Client: My target is bacterial integration host factor subunit alpha: MTLTKADLIESIYNQVGFSRSTSARMVETVLEIVKNKLESGEEVLISGFGKFSPRNKEQRRGRNPATGESLTLKERRIITFKCSSVLKKKINRD

My starting design is an 84-residue minibinder: DLGLSEKELQAMLSAMLKAGGKKGSPADAVYLLIQEAAREYAEDRRKAGKKPPRITIRLFRDEDDDSPVIEVDMEYEEDEDEDQ

The two are predicted to dock like this:
């Protein structure tokens, strides 16, 4: 019912034929790459997967005028992920 | 560098998207990967003694090509610089 990391690993094992340990390592490597990009906040293209684009640093945050409460943000980072053209085709094909 | 050929990478991605389609949509697999990475990032910050940012992840469709777009919004609380 709920999609999990184990579901991804099983699918790689069943569909591609890598061992379970290799399939798990592949998923973990992707996660590590994504984690590092979230941490750095730098624009990056991951070939065959997609592109992480940080939002312009000139974005401003205001107060909630209805409550008068200020946002307690010193820093805000917004990263947009867009799938590569190859991945888009795979997603849209079905 | 993942150490995978382009063909191996694409096969892996196709398998993951298929898993997403079985339980929702193929885009859910991509969303899960980003969501899990965000959890690990927040955990790493806690282990380093820092307050993790508030992370909101949104999935929507690009108006031009109807492809999924995932937005990761990280709000860092005003945390005194512990380096000082």
């Amino acid at each position: 019912m709920t999609l999990t990391k184990a579901d991804l690993i099983e699918s790689i094992y069943n569909q591609v034929g890598f061992s379970r340990s290799t399939s798990a390592r592949m998923v973990e490597t992707v996660l590590e790459i994504v984690k590092n990009k979230l941490e750095s906040g730098e624009e990056v293209l991951i070939s065959g997967f997609g592109k992480f684009s940080p939002r312009n640093k000139e974005q401003r945050r205001g107060r909630n005028p209805a409550t008068g409460e200020s946002l307690t943000l010193k820093e805000r980072r917004i990263i947009t992920f867009k799938c590569s053209s190859v991945l888009k085709k795979k997603i849209n094909r079905d | 560098d993942l150490g995978l050929s382009e063909k191996e990478l694409q096969a892996m991605l196709s398998a993951m998207l298929k898993a997403g389609g079985k339980k929702g949509s193929p885009a859910d697999a991509v969303y899960l990967l980003i969501q899990e990475a965000a959890r690990e990032y927040a955990e790493d910050r806690r282990k380093a003694g820092k307050k993790p940012p508030r992370i909101t992840i949104r999935l929507f469709r690009d108006e031009d090509d109807d492809s999924p777009v995932i937005e990761v919004d990280m709000e860092y609380e005003e945390d005194e610089d512990e380096d000082q």

How does it sit?

Consultant: Every complex here is modeled, so structures and binding outcomes are predictions, not measurements. Two binder helices lay M12, M16, L17, L32 and L33 against a largely hydrophobic target surface. The binder's second strand pairs its backbone with target E75, R77, I79 and F81, while its acidic side chains meet target R55 and R76.

Client: Binder L17 touches target L87, K90 and I91. Binder E40 lies near target E28 and E32, while binder V69 and E75 meet target K82 and R76. Would you expect L17->T, E40->P, V69->F and E75->M to help engagement?

Consultant: No, they should hinder it severely. No reliable pose emerges. Proline may disrupt the second helix and threonine may weaken a hydrophobic contact, but neither is tested alone.

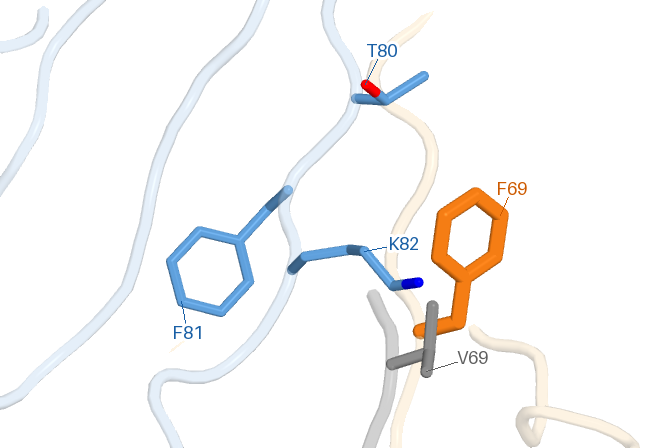
Binder V69->F beside target T80, F81 and K82, with the old side chain gray, the new one orange and target residues blue. Each close-up shows one of several predicted models, with close polar atoms joined by dashes; the text follows the consensus of the predictions, so the two can differ.

Client: Binder M12 rests on target I12, M26 and V30, and binder I34 on target F81. Should I prioritize M12->D with I34->W?

Consultant: No, predicted binding falls sharply. Tryptophan adds target V34, L38 and F52, but aspartate keeps only M26. Burying a charge among hydrophobic residues is probably costly, and the large ring may also crowd the fit.

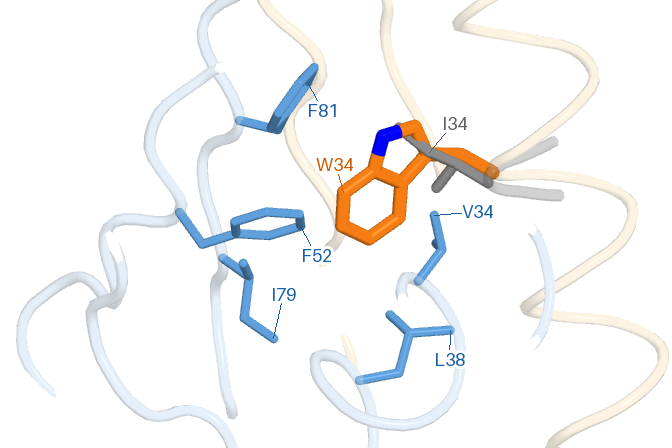
Binder I34->W among target V34, L38, F52 and F81.

Client: Binder E75 and E78 touch target R76 and K74. How would you describe the impact of E75->Q with E78->A?

Consultant: Negligible, most likely. Glutamine only grazes target E75 and R76, and alanine meets target L73. These peripheral side chains seem to contribute little. The starting design remains the running best.

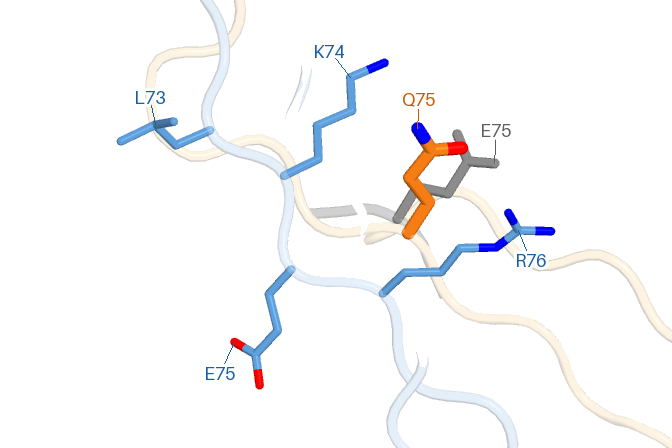
Binder E75->Q beside target K74, E75 and R76.

Client: Binder L9 brushes target S47, and binder A37 sits against target V34 and K35. Would a variant with L9->Y and A37->I lose grip?

Consultant: Yes, its predicted grip loosens greatly, with no dependable pose to inspect. Alanine may occupy a space too tight for isoleucine, though the tyrosine could also be responsible.

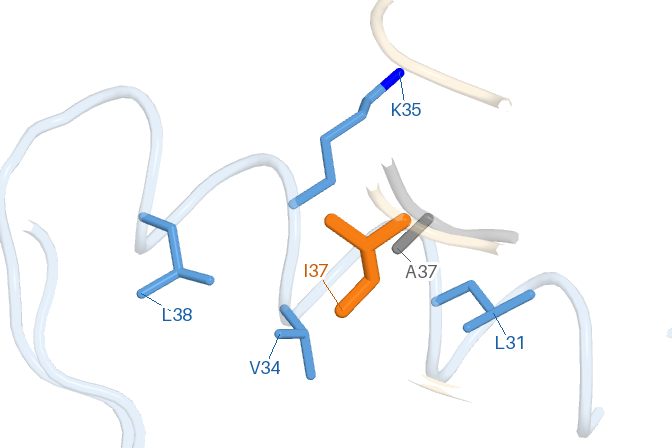
Binder A37->I near target L31, V34, K35 and L38.

Client: Binder A11 touches target V16, binder G21 has no stable partner, binder L32 meets target L3, T4 and L8, and binder Y76 pairs with target E75. Is a variant with A11->L, G21->K, L32->F and Y76->F worse than the running best?

Consultant: No, it's predicted to bind better, and all four carry forward. Binder L11 keeps target V16, and binder K21 hydrogen-bonds to the backbone of target D94. Binder F32 and F76 add target K5 and R77, respectively. Fuller packing and the new bond plausibly help, but the credit belongs to the group.

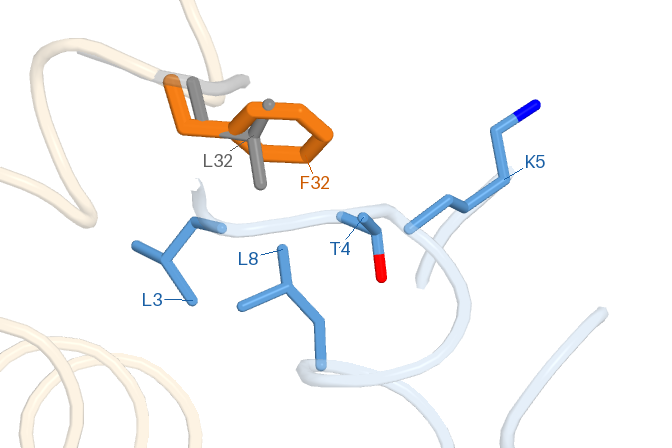
Binder L32->F beside target L3, T4, K5 and L8.

Client: Binder D1 makes no lasting contact, and binder D28 skims target L3. Would you expect D1->S with D28->Y to help engagement?

Consultant: Yes, it should help, and this becomes the running best. Serine stays free and tyrosine still only skims target L3. Binder M16 regains target I12, but the replaced residues' own contacts don't explain the gain.

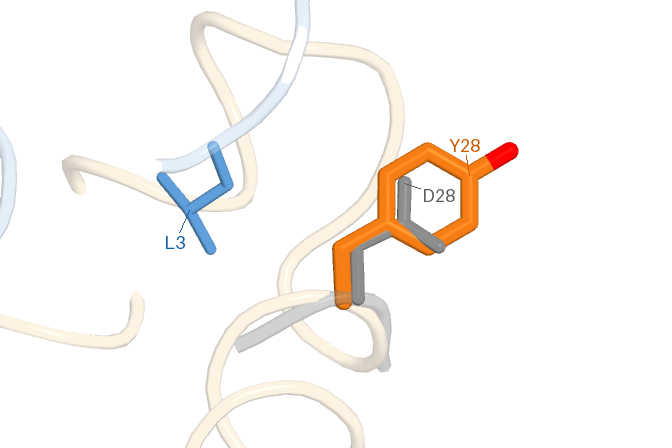
Binder D28->Y near target L3.

Client: Binder E40 and E75 now form salt bridges with target K5 and K74. Should I prioritize E40->D with E75->Q?

Consultant: No particular reason; predicted binding is about unchanged, so neither is kept. Both bridges disappear, with aspartate still near target E28 and glutamine against target R76. Those bridges appear dispensable, perhaps because water competes for them.

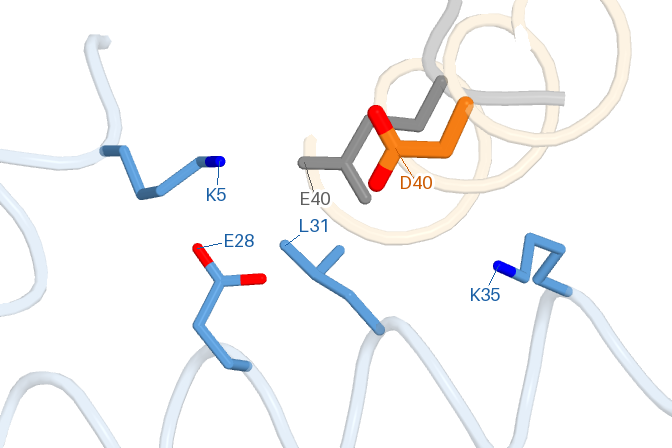
Binder E40->D near target K5, E28, L31 and K35.

Client: Binder A29 grazes target L3, while binder D73 bridges to target R76 and touches I78. How would you describe the impact of A29->K with D73->S?

Consultant: Negative, most likely. Lysine settles against target L3, but serine gives up the salt bridge and makes only faint contacts. That lost charge pairing may matter, as may placing lysine near the target's amino terminus.

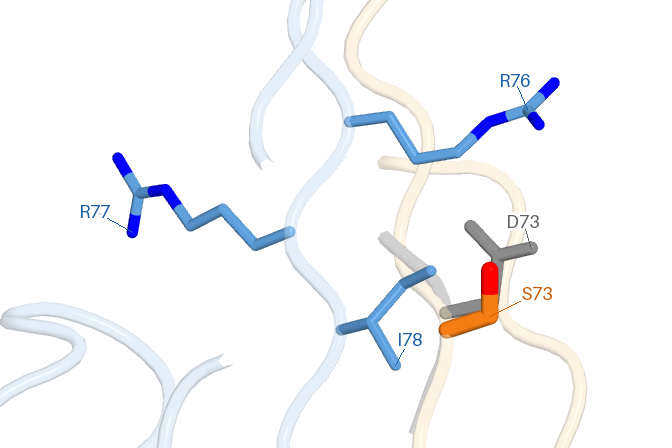
Binder D73->S opposite target R76, R77 and I78.

Client: Binder A29 is again just within reach of target L3, and binder V69 lies on target K82. Would a variant with A29->Y and V69->M lose grip?

Consultant: Yes, its modeled grip loosens greatly. Tyrosine reaches target T4 and L8, and methionine adds target T80, but binder Q10 and A15 lose hydrogen bonds to target G48 and S11. The extra bulk may displace the first helix.

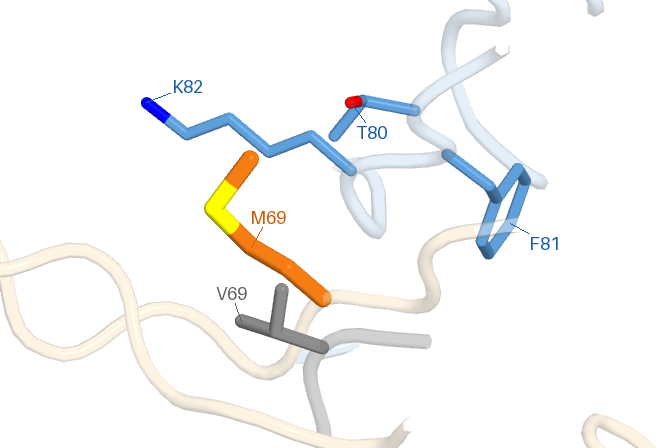
Binder V69->M beside target T80, F81 and K82.

Client: Binder E8 brushes target F18 and M26, and binder L17 nestles against target L87, K90 and I91. Is a variant with E8->Y and L17->M worse than the running best?

Consultant: Yes, it's predicted to be worse. Tyrosine rests on target F18 and methionine keeps leucine's partners, but binder M12 and I34 lose target V30 and F52. Gains at the edge may come at the expense of deeper packing.

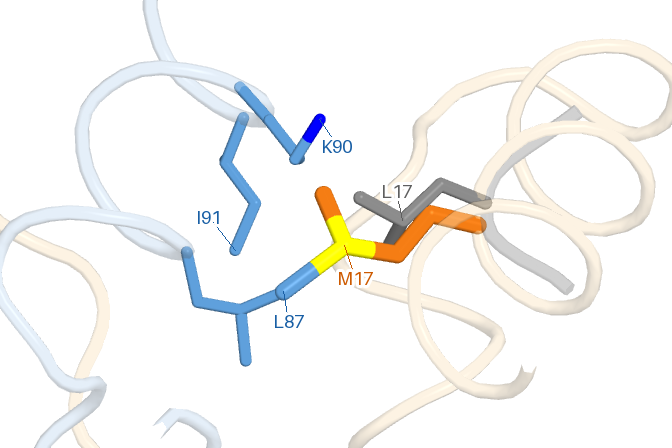
Binder L17->M against target L87, K90 and I91.

Client: Binder E6 hardly reaches target S47, and binder A37 meets target V34 and K35. Would you expect E6->L with A37->Q to help engagement?

Consultant: No, it should hinder engagement severely, and no trustworthy pose results. Both isoleucine and glutamine at binder position 37 accompany large losses, suggesting limited room, though each comes with another replacement.

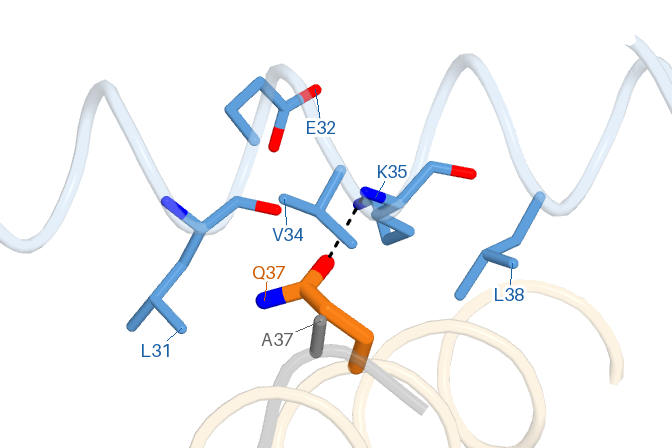
Binder A37->Q near target L31, V34, K35 and L38.

Client: Binder A38 skims target L38, binder E71 and D73 bridge to target R55 and R76, and binder E80 has no regular partner. Should I prioritize A38->Y, E71->R, D73->E and E80->K?

Consultant: No, deprioritize them; predicted binding falls. Glutamate preserves the bridge to target R76 but loses I78, while arginine forfeits the bridge to target R55. Tyrosine and lysine gain nothing. Reversing a charge opposite a basic surface is a plausible cause.

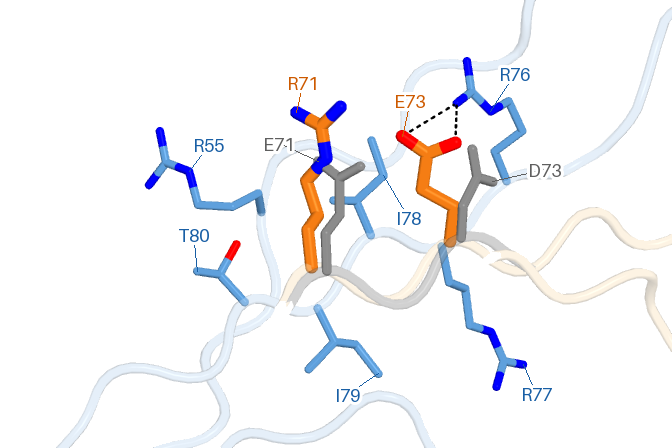
Binder E71->R and D73->E opposite target R55, R76 and I78.

Client: Binder M12 contacts target I12, M26 and V30, and binder S14 hydrogen-bonds to target K90. How would you describe the impact of M12->V with S14->D?

Consultant: Positive, most likely, and both join the running best. Aspartate forms a salt bridge with target K90. Valine keeps target I12 and M26, while binder M16 gains target V27 and V30. The charge pair may help, and valine, unlike the earlier aspartate at position 12, keeps that patch hydrophobic.

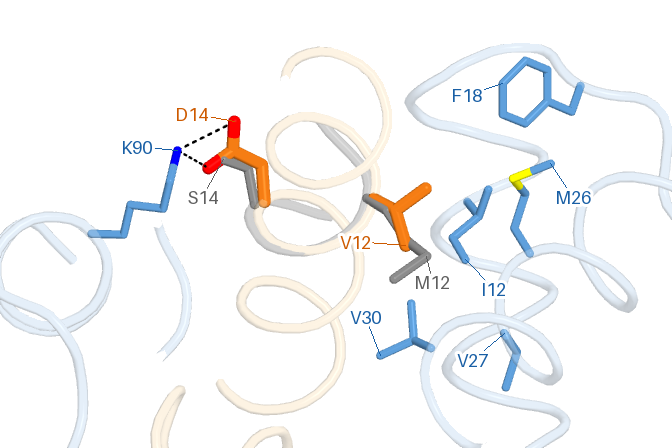
Binder M12->V and S14->D with target I12, M26, V30 and K90.

Client: Binder K18 hydrogen-bonds to target Q15, and binder D83 makes no persistent contact. Would a variant with K18->Q and D83->Y lose grip?

Consultant: No, its expected grip stays about the same, and the running best stands. Glutamine only brushes target S11 and Q15, and tyrosine finds no partner. The lost hydrogen bond seems to be worth little.

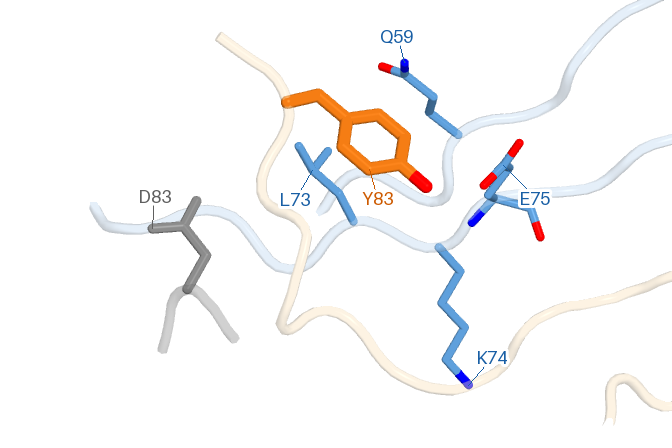
Binder D83->Y, with the old binder laid onto the new pose, and target Q59, L73, K74 and E75.

Client: Binder L33 sits among target V30, L31 and F49, while binder F76 pairs with target E75 and touches R77. Is a variant with L33->R and F76->L worse than the running best?

Consultant: Yes, it's predicted to be far worse, without a credible pose. Forcing arginine into a hydrophobic pocket is the likeliest cause, although losing the aromatic ring may contribute.

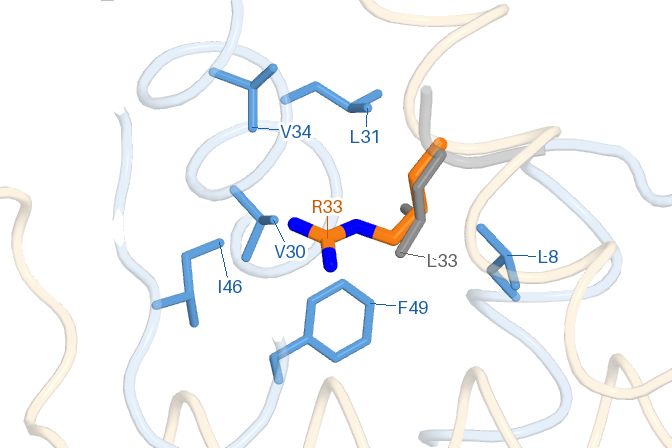
Binder L33->R among target L8, V30, L31 and F49.

Client: Binder M16 touches target L8, I12, V27 and V30, and binder F32 covers target L3, T4, K5 and L8. Binder I34 meets target F52 and F81, and binder P68 meets target C83 and I91. Would you expect M16->H, F32->T, I34->V and P68->G to help engagement?

Consultant: No, they should hinder it greatly. Histidine touches target L3 and L8, threonine and glycine make only glancing contacts, and valine has no steady partner. Smaller or more polar residues probably strip away packing at several sites at once.

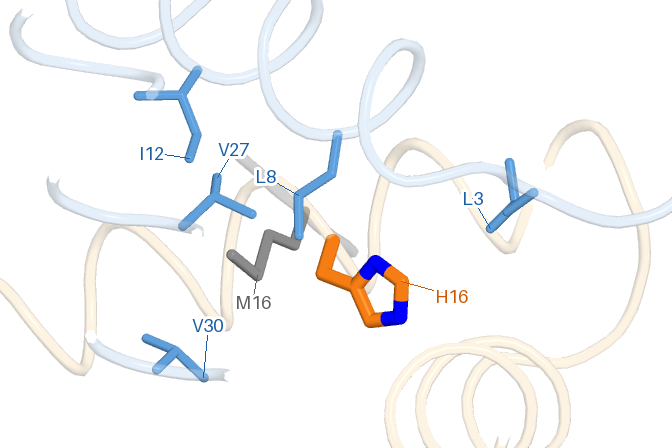
Binder M16->H with target L3, L8, I12, V27 and V30.

Client: Which design comes out best overall?

Consultant: The one carrying D1->S, A11->L, M12->V, S14->D, G21->K, D28->Y, L32->F and Y76->F. It is predicted to bind far better than the start, with a confidently modeled interface. Its sequence is: SLGLSEKELQLVLDAMLKAGKKKGSPAYAVYFLIQEAAREYAEDRRKAGKKPPRITIRLFRDEDDDSPVIEVDMEFEEDEDEDQ

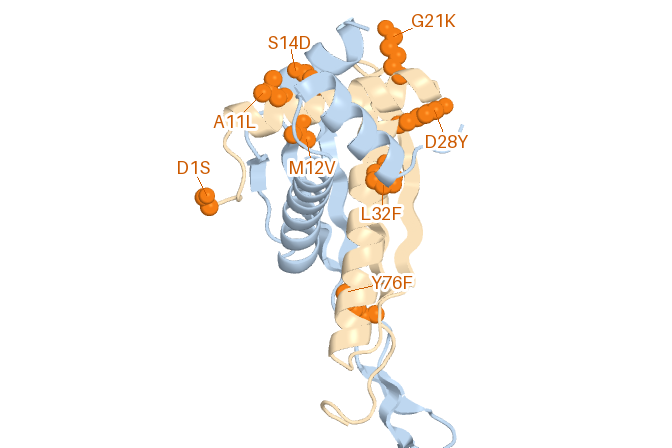
The final complex, with the target pale blue, the binder pale orange and side chains that differ from the start as orange spheres.

Client: What does this target want from a binder?

Consultant: The predictions favor hydrophobic side chains at binder positions 12, 16, 17, 32, 33 and 34, a small residue at 37, and a strand whose positions 70, 72, 74 and 76 pair with the target's backbone. Around that core, they favor acidic residues at binder 14, 71 and 73, facing target K90, R55 and R76. Binder side chains at 18, 75, 78 and 83 appear more forgiving.

Because the replacements come in groups, these preferences are inferences. The predictions argue against charges at binder 12 or 33, proline within the second helix, extra bulk at 29 or 37, a positive charge at 71, and trimming several core side chains together.